Antibody Fv substitutions against a Bacteroidota CoA-binding protein

This site on a CoA-binding protein from Bacteroidota poses a problem of mixed chemistry. Its largely helical surface sets acidic and basic side chains among methionines, leucines and aromatic rings, so a binder must cover nonpolar groups without stranding the charges between them. All structures and outcomes here come from computation, not experiment.

Target: MRESKRTLVIGATPKPERYAYMATEMLHDFGHEVIPYGIKKGAIGEFTILNEWPTDDNFDTITLYINPNIQENFYDRILALKPNRIIFNPGTENLVLTKMAQSQNIVTLEACTLVLLRTNQY

Starting Fv: VH: QVQLVQSGAEVKKPGASVKVSCKAFGYNFTKSTMHWVRQAPGQGLEWVGWIIASNGGTNYAQKFQGRVTMTRDTSISTAYMELSRLRSDDTAVYYCARERLGQPGLDIWGQGTMVTVSS VL: DIQMTQSPSSVSASVGDRVTIACRASESVRRMVNWYQQRPGKAPQLLIYAASDLQSGVPSRFSGSGSGTDFTLTINSLQPEDFATYYCQQSLKTTWTFGGGTKLEIK

In silico complex, binder last:
């Protein structure tokens, strides 16, 4: 049994064809507590998409589905959550945020969240 | 240039073992999972298993459990598949194929290694 | 293990035709289906991943769709180089399974 890694999914959407949608479902299926966050209203299965920045800061992992330009609006807020790990999914890679996170001993990883889950590397 | 280069063809008798190598070029070997897929003459593709390049963790198809061992040597970016107690129905082309951490699917394949098992 | 069933097992078509190949999973695999092309005597090549995403360098005449248990690969305006065998494959579970393949013959 894997320990749950409480995960914030940034860039969540109610559109089933999007990777953030699949990641939310698969995180739950693999036994992780998942909080989808985004600007779009709606749900992913049983999960209501959070539209307000979380006040709770005990996330193990933040997984990004927003591009680097959008990320600029989130640097301080992301780092203030003090996650153990930030995952940059394809198209979200950001050297600026990576360096900022690493300077605070946050693990950074460029990977597809779906592949990490399936290969037991999450 | 990203590529996977496999060891040459093998001819074996029933009961023997074979070890096929797969050397990776042009990418970060440790940021991938190496899969092995075989294809008997005139038949479809059959998944054998995978090995995580960074930590050596493996997962095998049930029909090969107990007969296959996958290993790797990160210092030379090489993955290996060893199949023991060979039977004539193990005659196939054995492919290695890369799955990147960044994308599902087998995006680069080796050229294949023909393993022939005959009495 | 999840069984992946392809249909048809073979198809003959003319250059310029639209061809659709079906793949059915024995249980839901969400959108975690990949498609491969294998030309005679060659290693397979990835065409589509995650049901509908086109691999880099693959012509836009190839497309994929589906979710759950039913998936399709479509080739619009078939070309002579598309003579090959096509395989679907589920990548949801830790153990992978391929479909039986569909051989496409060009008339």
């Amino acid at each position: 049994m894997r320990e749950s890694k409480r995960t914030l999914v940034i860039g969540a959407t109610p559109k089933p064809e999007r990777y953030a949608y699949m990641a939310t479902e698969m995180l739950h299926d693999f036994g992780h507590e998942v909080i989808p966050y985004g600007i779009k209203k709606g749900a992913i299965g049983e999960f209501t998409i959070l539209n307000e920045w979380p006040t709770d800061d005990n996330f193990d992992t933040i997984t990004l589905y927003i591009n680097p330009n959008i990320q600029e609006n989130f640097y301080d807020r992301i780092l203030a959550l003090k996650p153990n790990r930030i995952i940059f999914n394809p198209g979200t890679e950001n050297l600026v945020l990576t360096k900022m996170a690493q300077s605070q001993n946050i693990v950074t990883l460029e990977a597809c969240t779906l592949v990490l889950l399936r290969t037991n590397q999450y | 240039q990203v590529q996977l280069v496999q060891s040459g063809a093998e001819v074996k008798k029933p009961g023997a073992s074979v070890k096929v190598s797969c050397k990776a070029f042009g990418y970060n070997f440790t940021k991938s999972t190496m899969h092995w897929v075989r294809q008997a003459p005139g038949q479809g593709l059959e998944w054998v298993g995978w090995i995580i390049a960074s930590n050596g963790g493996t997962n095998y198809a049930q029909k090969f459990q107990g007969r296959v061992t996958m290993t790797r040597d990160t210092s030379i970016s090489t993955a290996y598949m060893e199949l023991s107690r060979l039977r004539s129905d193990d005659t196939a082309v054995y492919y290695c194929a890369r799955e990147r951490l960044g994308q599902p699917g087998l995006d680069i394949w080796g050229q294949g290694t023909m393993v022939t098992v005959s009495s | 293990d999840i069984q992946m069933t392809q249909s048809p097992s073979s198809v003959s078509a003319s250059v310029g035709d639209r061809v659709t190949i079906a793949c059915r999973a024995s249980e839901s695999v969400r959108r975690m289906v990949n498609w491969y092309q294998q030309r005679p005597g060659k290693a397979p090549q990835l065409l589509i991943y995650a049901a509908s995403d086109l691999q880099s360098g693959v012509p836009s005449r190839f497309s994929g769709s589906g979710s759950g248990t039913d998936f399709t690969l479509t080739i619009n305006s078939l070309q002579p180089e598309d003579f090959a065998t096509y395989y679907c494959q589920q990548s949801l579970k830790t153990t992978w399974t391929f479909g039986g393949g569909t051989k496409l013959e060009i008339k």

Numbering runs sequentially along each chain and follows no antibody scheme. Binder residues are marked heavy or light, and all others belong to the target. Each mutant is made from, and compared with, the incumbent, the best design so far.

Mutant 1. Heavy G102L replaces a CDR-H3 glycine that only grazes target Pro90, Ala111 and Cys112. After this substitution, the binder shows a predicted gain in affinity over the start. The leucine rests against Pro90, Glu110 and Ala111, probably covering surface that glycine leaves open, although light Arg31 loses a hydrogen bond to the Glu17 backbone. This mutant becomes the incumbent.

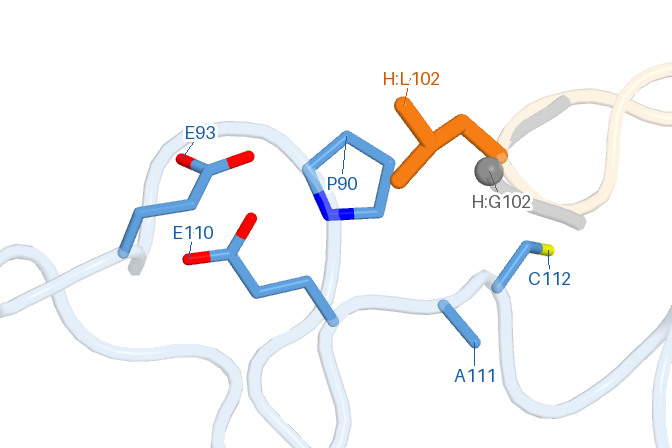
Heavy G102L near target Pro90, Glu110, Ala111 and Cys112, with the old residue gray, the new one orange and the target's residues blue. Here and below, any dashes link polar atoms that lie close in one sampled model; the text goes by what most predictions agree on, which may be fewer bonds.

Mutant 2. Heavy E99Y + light K93E replaces a CDR-H3 glutamate salt-bridged to target Arg118 and a CDR-L3 lysine that brushes the same arginine. When the pair is introduced, the modelled complex is far weaker. No reliable pose emerges. Losing the salt bridge is a plausible cause, but the two effects cannot be separated, and neither substitution is kept.

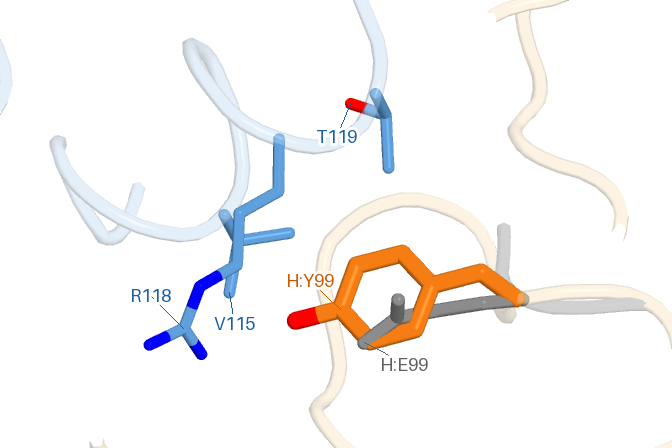
Heavy E99Y near target Val115, Arg118 and Thr119, with the old binder laid onto the new pose.

Mutant 3. Light R31M changes a CDR-L1 arginine lying against target Glu17 and Met22. With this substitution, the complex is expected to form about as readily. Methionine keeps both contacts, suggesting that a long, flexible side chain matters more here than charge. The incumbent stands.

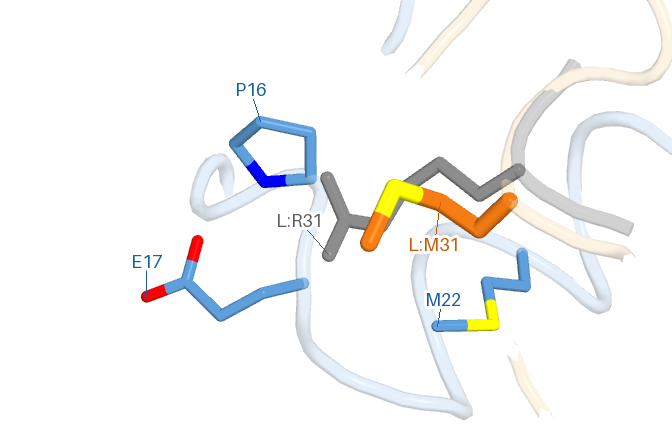
Light R31M with target Pro16, Glu17 and Met22.

Mutant 4. Light M32Q alters a CDR-L1 methionine in contact with target Met22, Met26 and Leu114. If we introduce it, we see tighter predicted binding. Glutamine retains only the Met26 contact, so packing does not explain the gain. The substitution is carried forward.

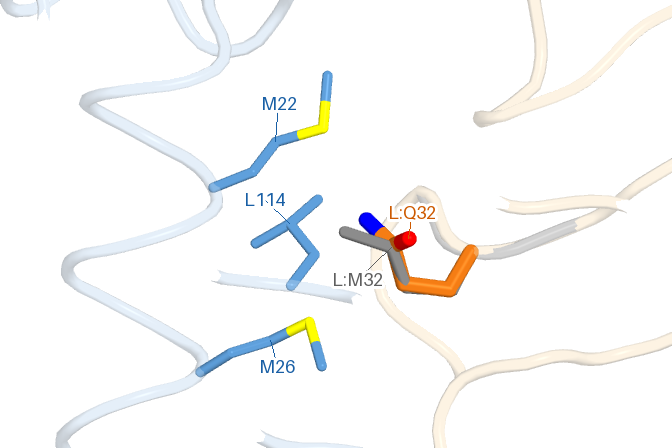
Light M32Q with target Met22, Met26 and Leu114.

Mutant 5. Light T94S removes a methyl group from a CDR-L3 threonine that leans on target Arg118. Assuming the binder acquires it, the complex is predicted to be less stable. Serine hardly reaches Arg118, so the methyl probably supplies useful packing. Threonine stays.

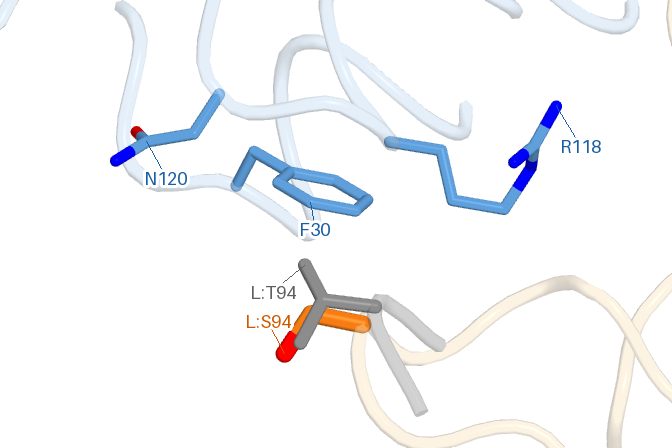
Light T94S with target Phe30, Arg118 and Asn120.

Mutant 6. Heavy W50E + heavy E99D replaces the CDR-H2 tryptophan covering target Thr119 and shortens the glutamate paired with Arg118. The computed effect on binding is strongly negative. The pose is too uncertain to assign contacts. The missing ring, the added charge or the shorter acid could each contribute, and the pair is dropped.

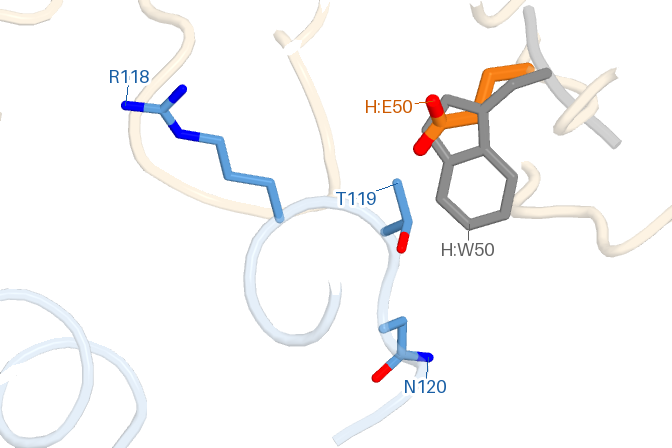
Heavy W50E with target Arg118, Thr119 and Asn120.

Mutant 7. Light R30Y exchanges a CDR-L1 arginine that lies along target Glu25 and forms salt bridges with it and Asp29. After this substitution, the binder shows a large loss in predicted affinity. Tyrosine still touches Glu25, but a neutral ring can form neither salt bridge, which likely accounts for the loss. Arginine remains.

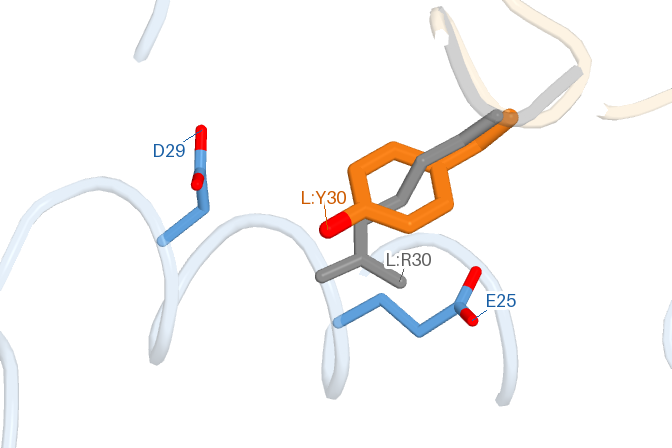
Light R30Y with target Glu25 and Asp29.

Mutant 8. Light T94N puts an amide in place of the threonine resting on target Arg118. When it is introduced, the modelled complex is weaker. Asparagine makes only glancing contact with Arg2, Arg118 and Asn120. Like serine, it seems to lack the branched shape that suits this spot, and it is not kept.

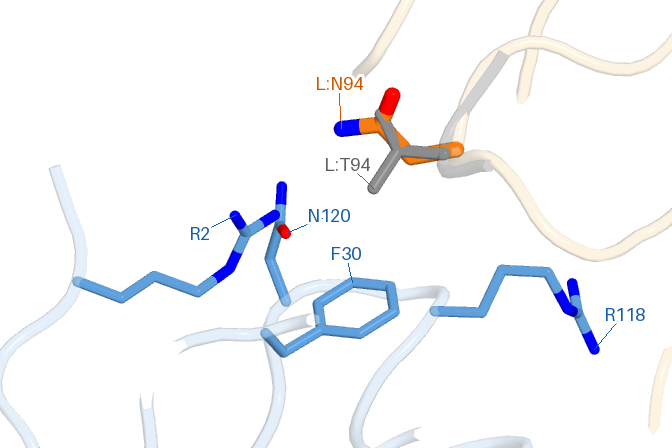
Light T94N with target Arg2, Phe30, Arg118 and Asn120.

Mutant 9. Light A50V enlarges a CDR-L2 alanine seated against target Tyr19 and Met22. If the binder undergoes this change, the complex is expected to form about as readily as before. Valine touches the same pair, while heavy Pro104 gains contact with Cys112 and light Leu92 loses Met26. These shifts may cancel, and the incumbent holds.

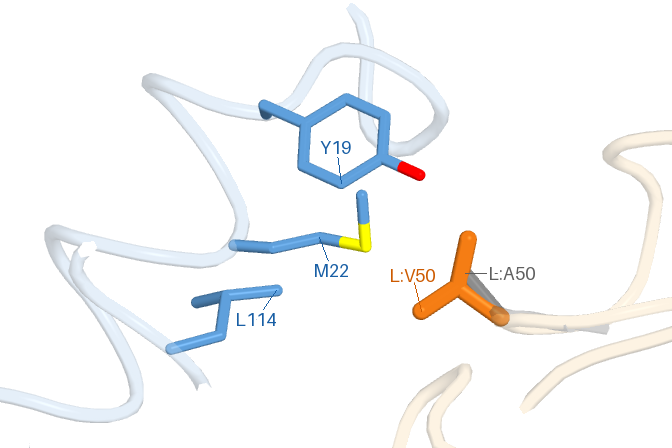
Light A50V with target Tyr19, Met22 and Leu114.

Mutant 10. Heavy H35E replaces a CDR-H1 histidine that just reaches target Arg118. If we introduce it, the prediction is looser binding. The glutamate finds no lasting partner on the target. Heavy Leu102 loses Pro90, though heavy Trp50, heavy Glu99 and heavy Pro104 pick up Asn120, Val115 and Cys112, respectively. The cost of an unpaired charge may outweigh that packing. Histidine stays.

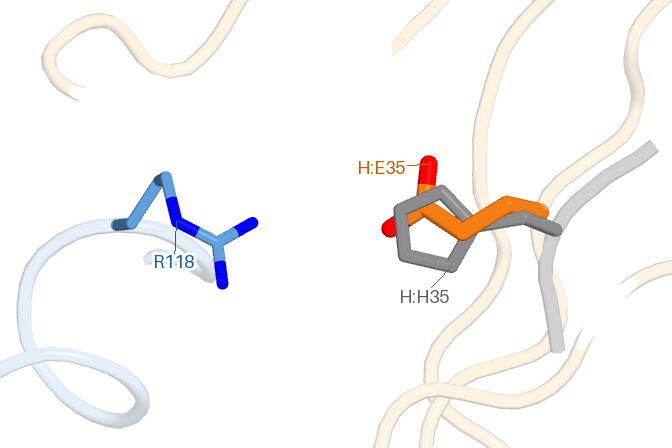
Heavy H35E with target Arg118.

Mutant 11. Light R31N replaces the arginine that, in the current incumbent, spans target Pro16, Glu17 and Met22. Assuming the binder acquires it, the modelled complex is far less stable. Asparagine holds only Met22, and packing is also lost between light Gln32 and Met26, light Ala50 and Met22, and light Asp53 and Tyr19. The short polar side chain appears to loosen this whole edge of the interface, and it is rejected.

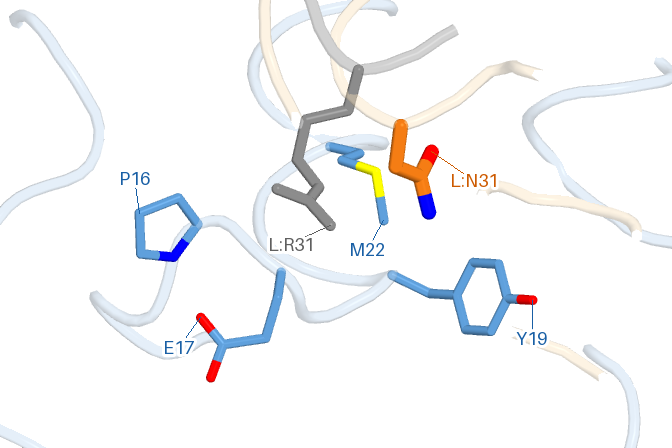
Light R31N with target Pro16, Glu17, Tyr19 and Met22.

Mutant 12. Light R31H offers a ring in place of that same arginine on target Pro16, Glu17 and Met22. The predicted effect on binding is negative. Histidine keeps Pro16 and Met22 but, like asparagine, misses Glu17. Arginine and methionine both touch that glutamate, so reach is the likely requirement. The incumbent is unchanged.

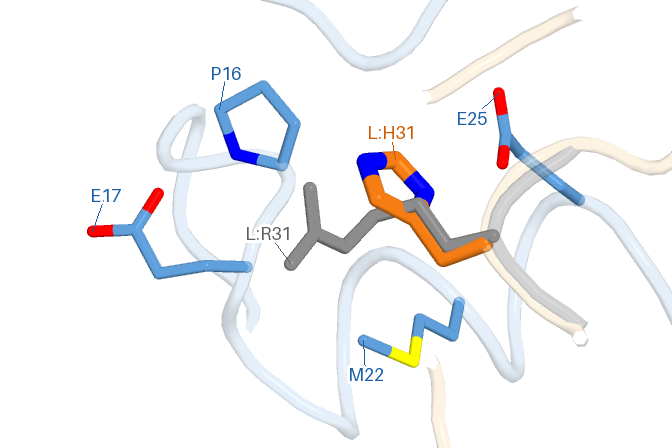
Light R31H with target Pro16, Glu17, Met22 and Glu25.

Mutant 13. Heavy I52V trims a CDR-H2 isoleucine that sits against target Gln121. After this substitution, the binder shows a gain in computed affinity. Valine keeps Gln121, while heavy Trp50 adds Asn120 and heavy Glu99 adds Val115. The smaller side chain may let its neighbours settle closer. This mutant becomes the incumbent.

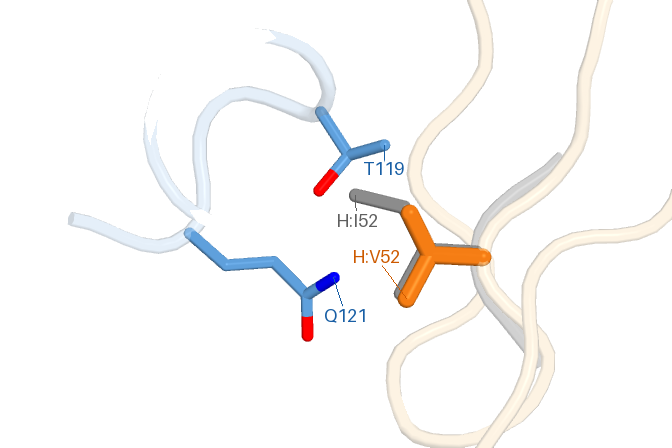
Heavy I52V with target Thr119 and Gln121.

Mutant 14. Heavy R100S + light W96L changes a CDR-H3 arginine that skims target Val115 and a CDR-L3 tryptophan pressed against Arg118. When both are introduced, the predicted complex is tighter. Serine and leucine touch those respective partners only faintly, heavy Pro104 gains Cys112, and light Gln32 loses Met26. The contacts offer no clear explanation, and neither substitution can be credited alone. Both are kept.

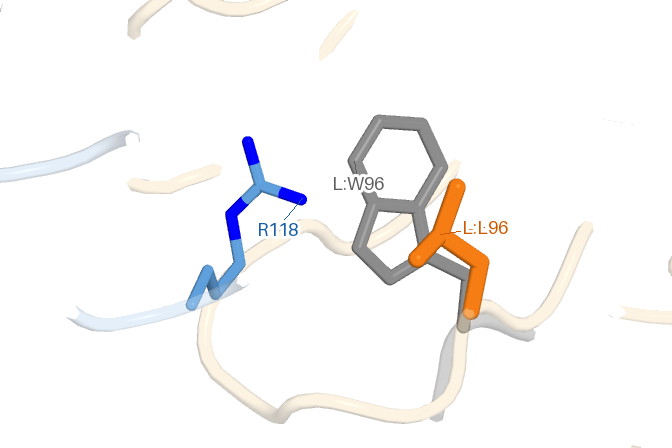
Light W96L with target Arg118.

Mutant 14 is the best design overall, carrying heavy I52V + heavy R100S + heavy G102L + light M32Q + light W96L. It is predicted to bind far better than the start, and its interface is modelled with confidence.

Final Fv: VH: QVQLVQSGAEVKKPGASVKVSCKAFGYNFTKSTMHWVRQAPGQGLEWVGWIVASNGGTNYAQKFQGRVTMTRDTSISTAYMELSRLRSDDTAVYYCARESLLQPGLDIWGQGTMVTVSS VL: DIQMTQSPSSVSASVGDRVTIACRASESVRRQVNWYQQRPGKAPQLLIYAASDLQSGVPSRFSGSGSGTDFTLTINSLQPEDFATYYCQQSLKTTLTFGGGTKLEIK

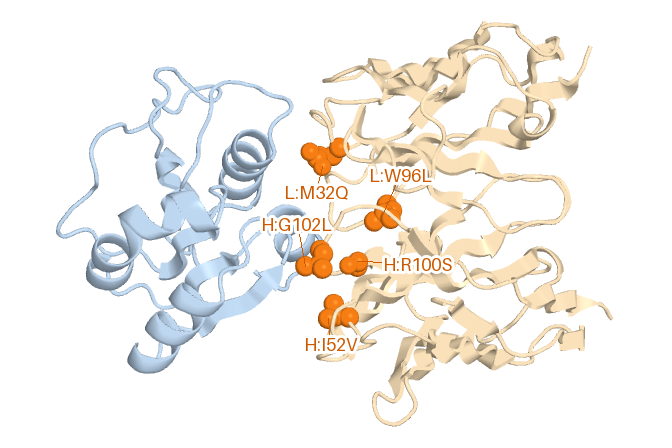
The final complex, with the target pale blue, the binder pale orange and side chains that differ from the start as orange spheres.

The predictions favor a binder that pairs charges at two places: light Arg30 with target Glu25 and Asp29, and heavy Glu99 with target Arg118. The case for the glutamate is less direct, since it changes only in double mutants. Arg118 also meets the backbone of light Ser91 and the side chain of light Thr94, where threonine is preferred to serine or asparagine.

Around these charges, the predictions favor well-fitted nonpolar groups. Heavy Leu102 covers Pro90 and Ala111, next to heavy Leu101 and its backbone hydrogen bond with Cys112. Heavy Trp50 and the compact heavy Val52 cover Thr119 through Gln121. Light position 31 calls for a side chain long enough to reach Glu17, and light position 32 prefers glutamine to methionine. Light position 50 accepts alanine or valine against Tyr19, which also hydrogen-bonds to light Asp53. The changes to avoid are removing the salt bridges, shortening light position 31, giving up the threonine at light position 94, and placing an unpartnered acid at heavy position 35.